The target is a DUF7693 domain-containing protein from Pseudomonas.

Target sequence: MKTLTTREVYQQLRDAAMGTRPLRRVGQTSQNGLQNVDIDGWLLTLEVIENSPNRCLHCLCPDGREGSFESWLRTDPVSLLSGWEDAQIERLLGEAAESDTELQGAGRL

Starting nanobody, numbered sequentially along the chain: QLQLVESGGGLVQAGGSMRLSCAASRNIEDFIAGWHRQAPGKQRELVAKILVDFTVYADSVKGRFTISRDNTKNTVYLQMNSLKVEDTAVYYCAAKPVAEFQEYWGQGTQVTVSS

Backbone model:
Amino acid sequence: MKTLTTREVYQQLRDAAMGTRPLRRVGQTSQNGLQNVDIDGWLLTLEVIENSPNRCLHCLCPDGREGSFESWLRTDPVSLLSGWEDAQIERLLGEAAESDTELQGAGRL
Amino acid sequence: QLQLVESGGGLVQAGGSMRLSCAASRNIEDFIAGWHRQAPGKQRELVAKILVDFTVYADSVKGRFTISRDNTKNTVYLQMNSLKVEDTAVYYCAAKPVAEFQEYWGQGTQVTVSS
């Protein structure tokens, strides 16, 4: 099975930042600061610090190919984000987190 | 370390259903978990993977098999419906942390589909 390249995964993040692909959170942020996100069928595991992406640790694409921080020895996908792209991803993660909080509260009522 | 124990395999007629279970010795909520299978004389192949609620399936099983997990029981399931003779294989549970190379495997459970 061919391993996903850093650039293939970065392109998903770039498209999400540009608003051409939807991004949503998958599940809650783990105790280790890991947040899974779905970008139009691509599942990325991001290390986040207060909604800011720090590293991309793993990606699973729809056809079953994977990439991981270990396989991207030189550069992970988050490291390729421009400052503007990084800020957009942070905004999207913050919006999704707020939505999850509202839905969770509403569901308990 | 992590131990994985499969159960639920056996003999089933074509068109039937079977559910496999994979019990983990500790919490694997943050692991990529999945099922692989190996038929006699064939290379081991991916059947399904799950991370949180996100799932991926081999084309040969899409629409017939469903992977799921129950994190309160540290268990991963494979529901297999509309079974075919070509689904006959040893099925292996596997799990690994998303950020690491170490992959843990069960010992496998035989699934035999008779016509």
């Amino acid at each position: 099975m061919k391993t996903l390249t850093t650039r293939e995964v970065y392109q998903q993040l770039r498209d999400a930042a540009m608003g051409t692909r939807p991004l949503r959170r998958v599940g809650q942020t783990s105790q280790n600061g890991l947040q899974n996100v779905d970008i139009d069928g691509w599942l990325l595991t991001l290390e986040v610090i207060e909604n800011s992406p720090n590293r991309c640790l793993h990606c699973l694409c729809p056809d079953g190919r994977e990439g991981s921080f270990e396989s991207w020895l030189r550069t992970d996908p988050v490291s390729l984000l421009s400052g503007w792209e990084d800020a957009q991803i942070e905004r999207l993660l913050g919006e999704a987190a707020e939505s999850d909080t509202e839905l969770q509260g509403a569901g308990r009522l | 370390q992590l131990q994985l124990v499969e159960s639920g395999g056996g003999l089933v007629q074509a068109g039937g259903s079977m559910r496999l279970s994979c019990a983990a010795s500790r919490n694997i909520e943050d692991f990529i978990a999945g099922w692989h299978r190996q038929a006699p004389g064939k290379q081991r192949e991916l059947v399904a993977k799950i991370l949180v609620d996100f799932t991926v399936y081999a084309d040969s099983v899409k629409g017939r098999f469903t992977i799921s997990r129950d994190n309160t029981k540290n268990t991963v399931y494979l529901q297999m419906n509309s079974l075919k003779v070509e689904d006959t294989a040893v099925y292996y549970c596997a799990a690994k942390p998303v950020a690491e190379f170490q992959e843990y495997w069960g010992q496998g459970t035989q699934v035999t589909v008779s016509s």

All structures and binding effects described here, however plausible, are computed rather than measured.

## Design 1: I32Q

I32Q, in the binder's CDR1, is predicted to leave binding about the same. Ile32 rests against target His58, whereas glutamine only grazes target His58 and Glu66. The pose shifts: binder Asp30 gains contacts with target Asn32 and Leu34, while binder Val52, Phe54 and Val98 lose some packing. These changes may cancel out, and the starting design remains the incumbent.

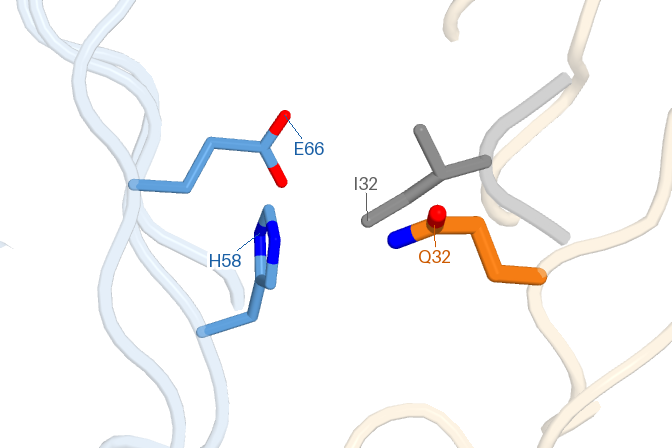
I32Q near target His58 and Glu66, with the old side chain gray, the new one orange and target residues blue. The close-ups each come from a single predicted structure, whose polar contacts are dashed; a bond that most other predictions lack is treated as absent in the text.

## Design 2: V56D/A99H

V56D/A99H is predicted to diminish binding greatly. In the incumbent, Val56 in CDR2 lies against target Leu60, and Ala99 in CDR3 just reaches target Leu57. The variant has no reliable pose. Placing a carboxylate beside leucine is plausibly costly, but the bulkier histidine could also contribute.

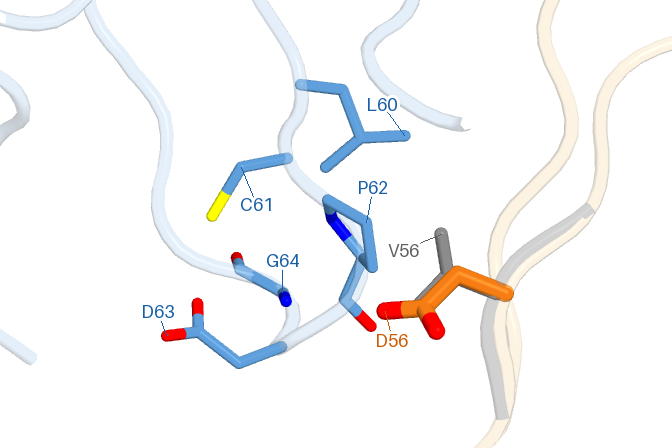
V56D laid onto the incumbent's pose, beside target Leu60 through Gly64.

## Design 3: D30N/F54N

D30N/F54N is disfavored by the calculation. Binder Asp30 has only marginal contact with target Ser30, but Phe54 in CDR2 covers target Gly41, Leu43 and Leu60. A small polar asparagine would probably cover those leucines poorly, although the new pose is uncertain and neither substitution is tested alone.

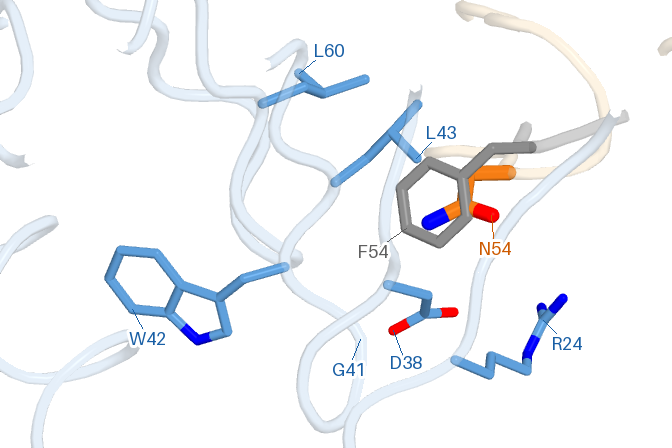
F54N among target Arg24, Asp38, Gly41, Trp42, Leu43 and Leu60.

## Design 4: D30S

With D30S, predicted binding is essentially unchanged. Aspartate's faint contact with target Ser30 disappears, serine finds no lasting partner, and binder Val98 loses its packing against target Thr45. Position 30 appears to contribute little in this pose, and the substitution is not kept.

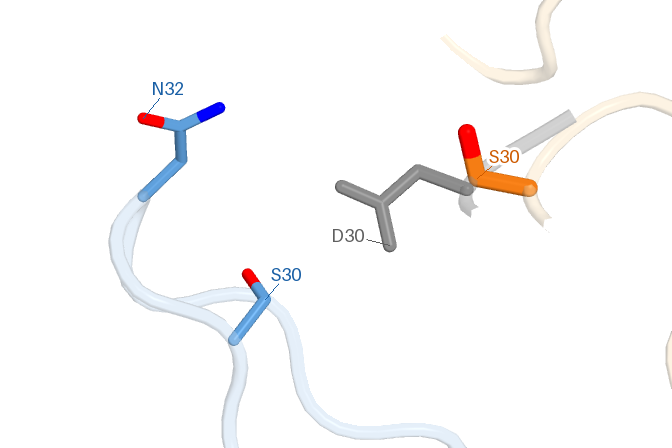
D30S near target Ser30 and Asn32.

## Design 5: E100K

E100K, in CDR3, leaves the nanobody about as likely to bind, by the model. Binder Glu100 has no persistent target contact, while lysine brushes target Glu70, and binder Lys96 gains a salt bridge to target Glu66. The charge reversal looks suited to these acids, yet the new contacts bring no clear advantage here. The incumbent stands.

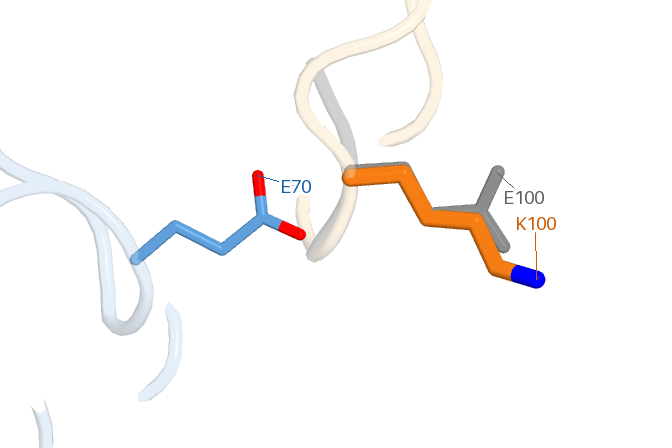
E100K beside target Glu70.

## Design 6: F54Q/A99K

The F54Q/A99K design is predicted to bind far more weakly. It gives up the aromatic ring over target Leu43 and Leu60 and introduces a long, charged side chain near target Leu57. Either could be a poor match for nonpolar neighbors, but without a dependable pose the cause stays open.

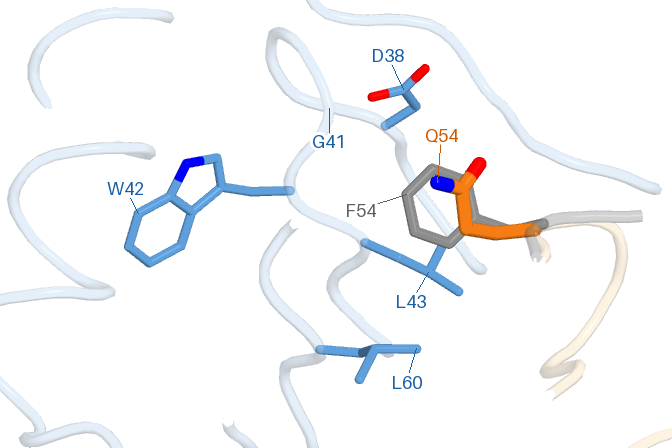
F54Q overlaid on the incumbent's pose, with target Asp38, Gly41, Trp42, Leu43 and Leu60.

## Design 7: I32N/D53L

I32N/D53L makes the nanobody less likely to bind, by the model. Before the change, binder Ile32 sits against target His58 and binder Asp53 skims target Val26; afterward, the complex cannot be placed with confidence. Leucine might seem a natural partner for valine, but any benefit is not evident in this pair.

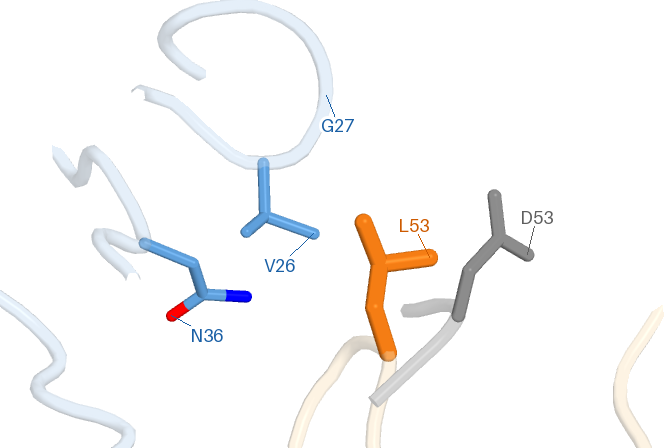
D53L near target Val26, Gly27 and Asn36.

## Design 8: D30N/V52Y

D30N/V52Y is strongly disfavored by the calculation. Binder Val52 fits against target Val26 and Asn36, where a tyrosine ring may be too large. Crowding is only an inference, since no trustworthy pose emerges and the binder also loses its Asp30 charge near target Ser30.

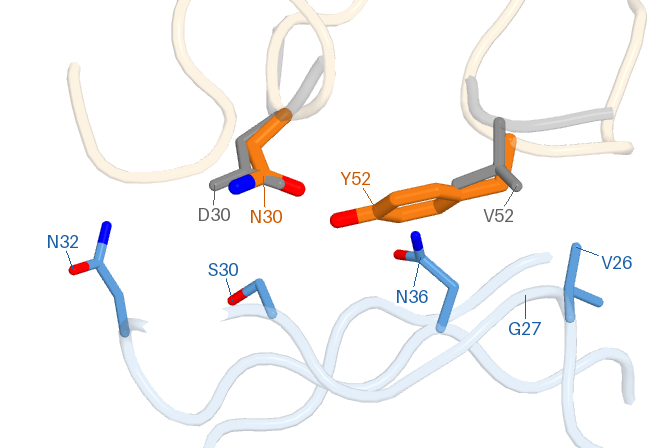
V52Y and D30N laid onto the incumbent's pose, near target Val26, Gly27, Ser30, Asn32 and Asn36.

## Design 9: F54G/K96E

F54G/K96E is predicted to diminish binding sharply. Glycine removes the side chain covering target Leu43 and Leu60. Binder Lys96 lies at the edge of contact with target His58 and Glu66, so a glutamate there could be repelled by the latter. Both explanations are plausible, but the variant's pose is too uncertain to check them.

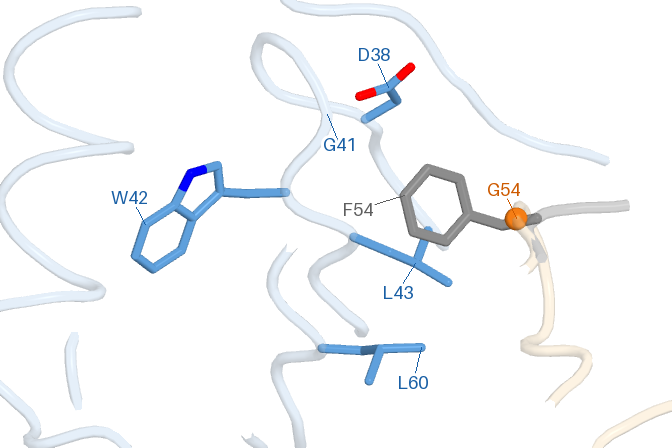
F54G superimposed on the incumbent's pose, with target Asp38, Gly41, Trp42, Leu43 and Leu60.

## Design 10: A99S/F101T

A99S/F101T is neither favored nor disfavored by the calculation. Binder Phe101 leans on target Glu70; threonine keeps that packing and adds side-chain and backbone hydrogen bonds. Binder residue 99 trades a light touch on target Leu57 for one on Glu70, and binder Lys96 forms a salt bridge with target Glu66. The polar gains may merely offset the lost ring, and the starting design is still the incumbent.

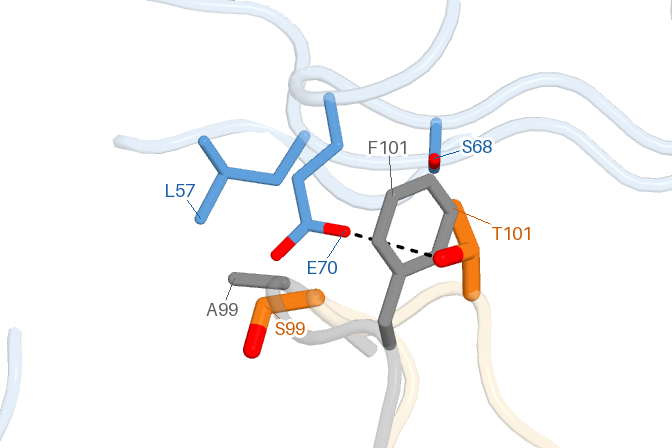
F101T and A99S with target Leu57, Ser68 and Glu70.

## Design 11: F54R/F101T

F54R/F101T is predicted to boost binding, and this design becomes the incumbent. Arg54 gives up phenylalanine's contacts with target Gly41 and Leu60, retains Leu43 and forms a salt bridge with target Asp38, despite the like charge of target Arg24 nearby. Thr101 stays against target Glu70, and binder Val52 now reaches target Leu43.

Arginine offers both a long nonpolar stem and a positive tip, which may distinguish it from the asparagine, glutamine and glycine tried here. The neutral result of design 10 hints that F54R matters more than F101T, but no design isolates either.

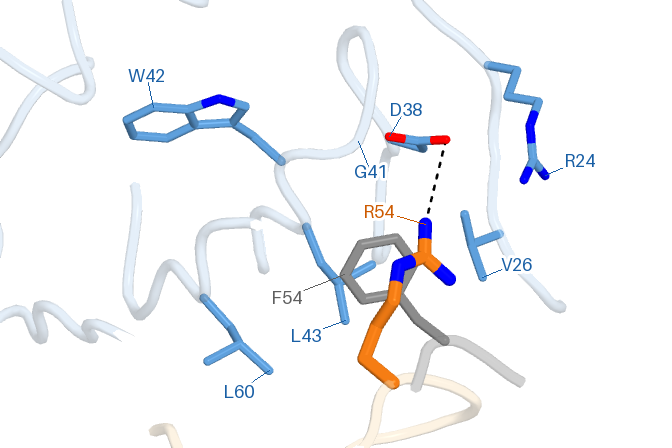
F54R among target Arg24, Val26, Asp38, Gly41, Trp42, Leu43 and Leu60.

## Design 12: V56A

With V56A, the nanobody is predicted to bind more weakly than the new incumbent. Valine spans target Leu60 and Gly64, whereas alanine reaches only Gly64. This single substitution suggests that nonpolar contact with target Leu60 matters, in keeping with the result for the pair containing V56D.

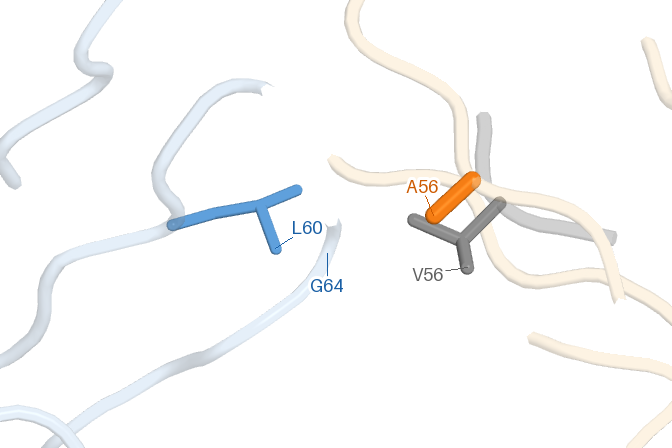
V56A beside target Leu60 and Gly64.

## Design 13: E100K

E100K, now added to F54R/F101T, is predicted to boost binding greatly and is carried forward. Where glutamate has no stable partner, lysine lightly touches target Ser68 and Glu70. The larger changes occur nearby: binder Lys96 gains a salt bridge to target Glu66, and binder Ala99 settles against target Leu57 and makes a backbone-to-backbone hydrogen bond with target Glu70. Binder Val98 loses its packing on target Thr45.

Reversing the charge may help CDR3 seat against this acidic stretch. The same substitution is neutral in design 5, even with the Lys96 salt bridge, so its value apparently depends on the rest of the binder.

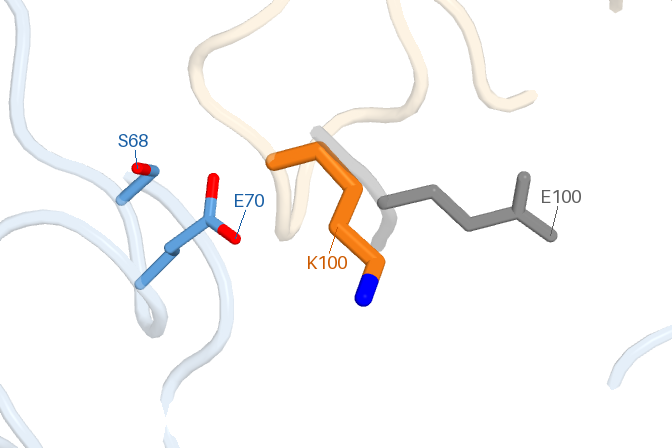
E100K near target Ser68 and Glu70.

## Design 14: D30L/Q102K

D30L/Q102K leaves the nanobody much less likely to bind, by the model. In the current incumbent, Asp30 hydrogen-bonds to target Ser30 and Asn32 and rests on Leu34. Leucine cannot make those side-chain bonds and only skims target Leu34 and Asn36. Binder residue 102 has minimal contact with target Glu70 either way.

The contacts point toward D30L, though it is not isolated. That reading fits the neutral D30S in design 4, where aspartate has no such bonds to lose.

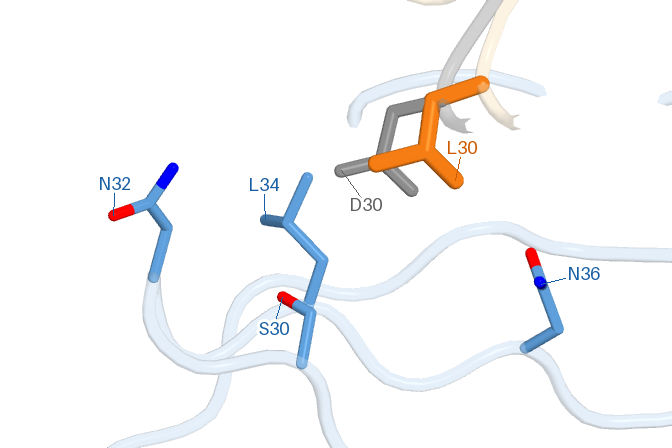
D30L with target Ser30, Asn32, Leu34 and Asn36.

## Design 15: I32L/V52A

The I32L/V52A design is predicted to bind more tightly and takes over as the incumbent. Leu32 exchanges isoleucine's packing against target His58 for glancing contact with His58 and Glu66. Ala52 keeps target Asn36 but loses Leu43, while binder Asp53 gains packing against target Val26.

A smaller residue at 52 may let CDR2 settle, consistent with the poor result for the pair containing V52Y. The contacts explain the gain only partly, however, and neither substitution can take sole credit.

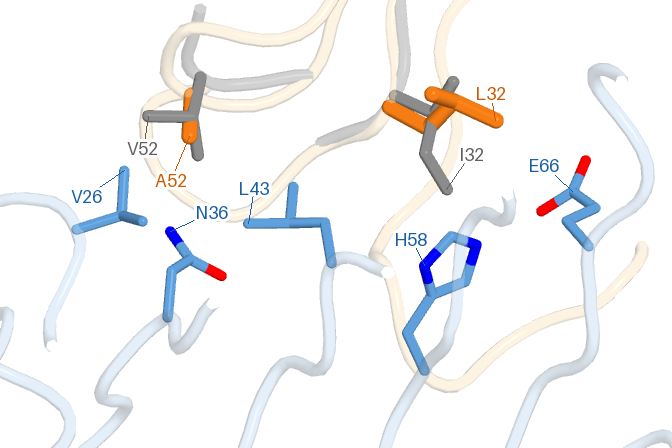
V52A and I32L with target Val26, Asn36, Leu43, His58 and Glu66.

## Design 16: L51T/T101R

L51T/T101R is heavily disfavored by the calculation. Binder Leu51 nestles against target Leu43 and His58, while the shorter threonine hardly reaches target Leu43 and Leu60. Arg101 retains packing and a backbone hydrogen bond with target Glu70, but loses threonine's side-chain hydrogen bond and its contact with target Ser71. Either loss could matter. New packing of binder Ala52 on target Leu43 and binder Lys100 on target Glu70 apparently fails to compensate.

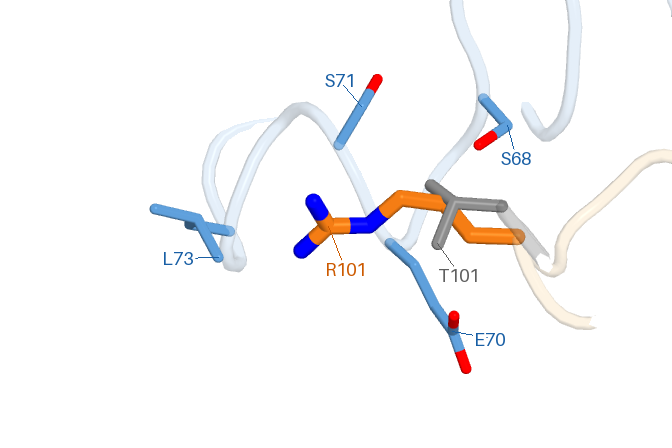
T101R near target Ser68, Glu70, Ser71 and Leu73.

## The final design and what the target favors

The best overall is design 15, which carries I32L/V52A/F54R/E100K/F101T. It is predicted to bind far more tightly than the start, with a confidently modelled interface.

Final sequence: QLQLVESGGGLVQAGGSMRLSCAASRNIEDFLAGWHRQAPGKQRELVAKILADRTVYADSVKGRFTISRDNTKNTVYLQMNSLKVEDTAVYYCAAKPVAKTQEYWGQGTQVTVSS

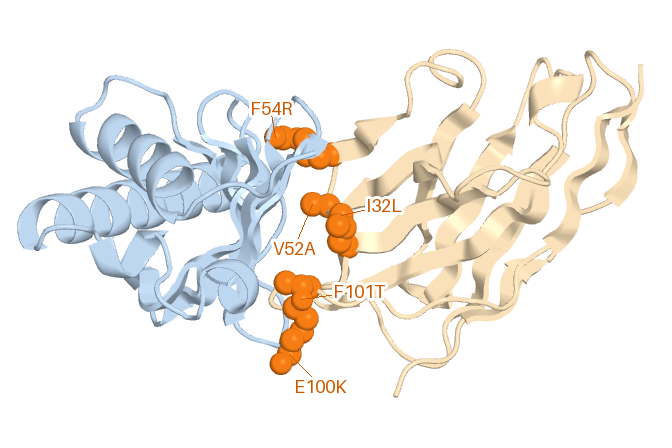
The final complex, with the target pale blue, the binder pale orange and side chains that differ from the start as orange spheres.

In CDR2, the predictions favor nonpolar coverage of target Leu43, His58 and Leu60, supplied by binder Leu51 and Val56. The favored design combines this with a small residue at binder position 52, an arginine at 54 that reaches target Asp38, and a salt bridge from binder Lys49 to target Glu66.

In CDR3, they favor lysines at 96 and 100 near target Glu66 and Glu70, although the benefit of Lys100 depends on its background. Binder Val98 and Ala99 provide compact packing against target His58 and Leu57, and Ala99 and Thr101 hydrogen-bond to target Glu70. In CDR1, the favored pose uses Asp30 to bond with target Ser30 and Asn32, while binder position 32 tolerates some variation.

The predictions argue against shortening binder Val56. Less certainly, because the evidence comes from paired substitutions, they disfavor glycine or a neutral amide at binder position 54, acids at 56 or 96, bulky residues at 52 or 99, leucine at 30, and the combinations I32N/D53L and L51T/T101R.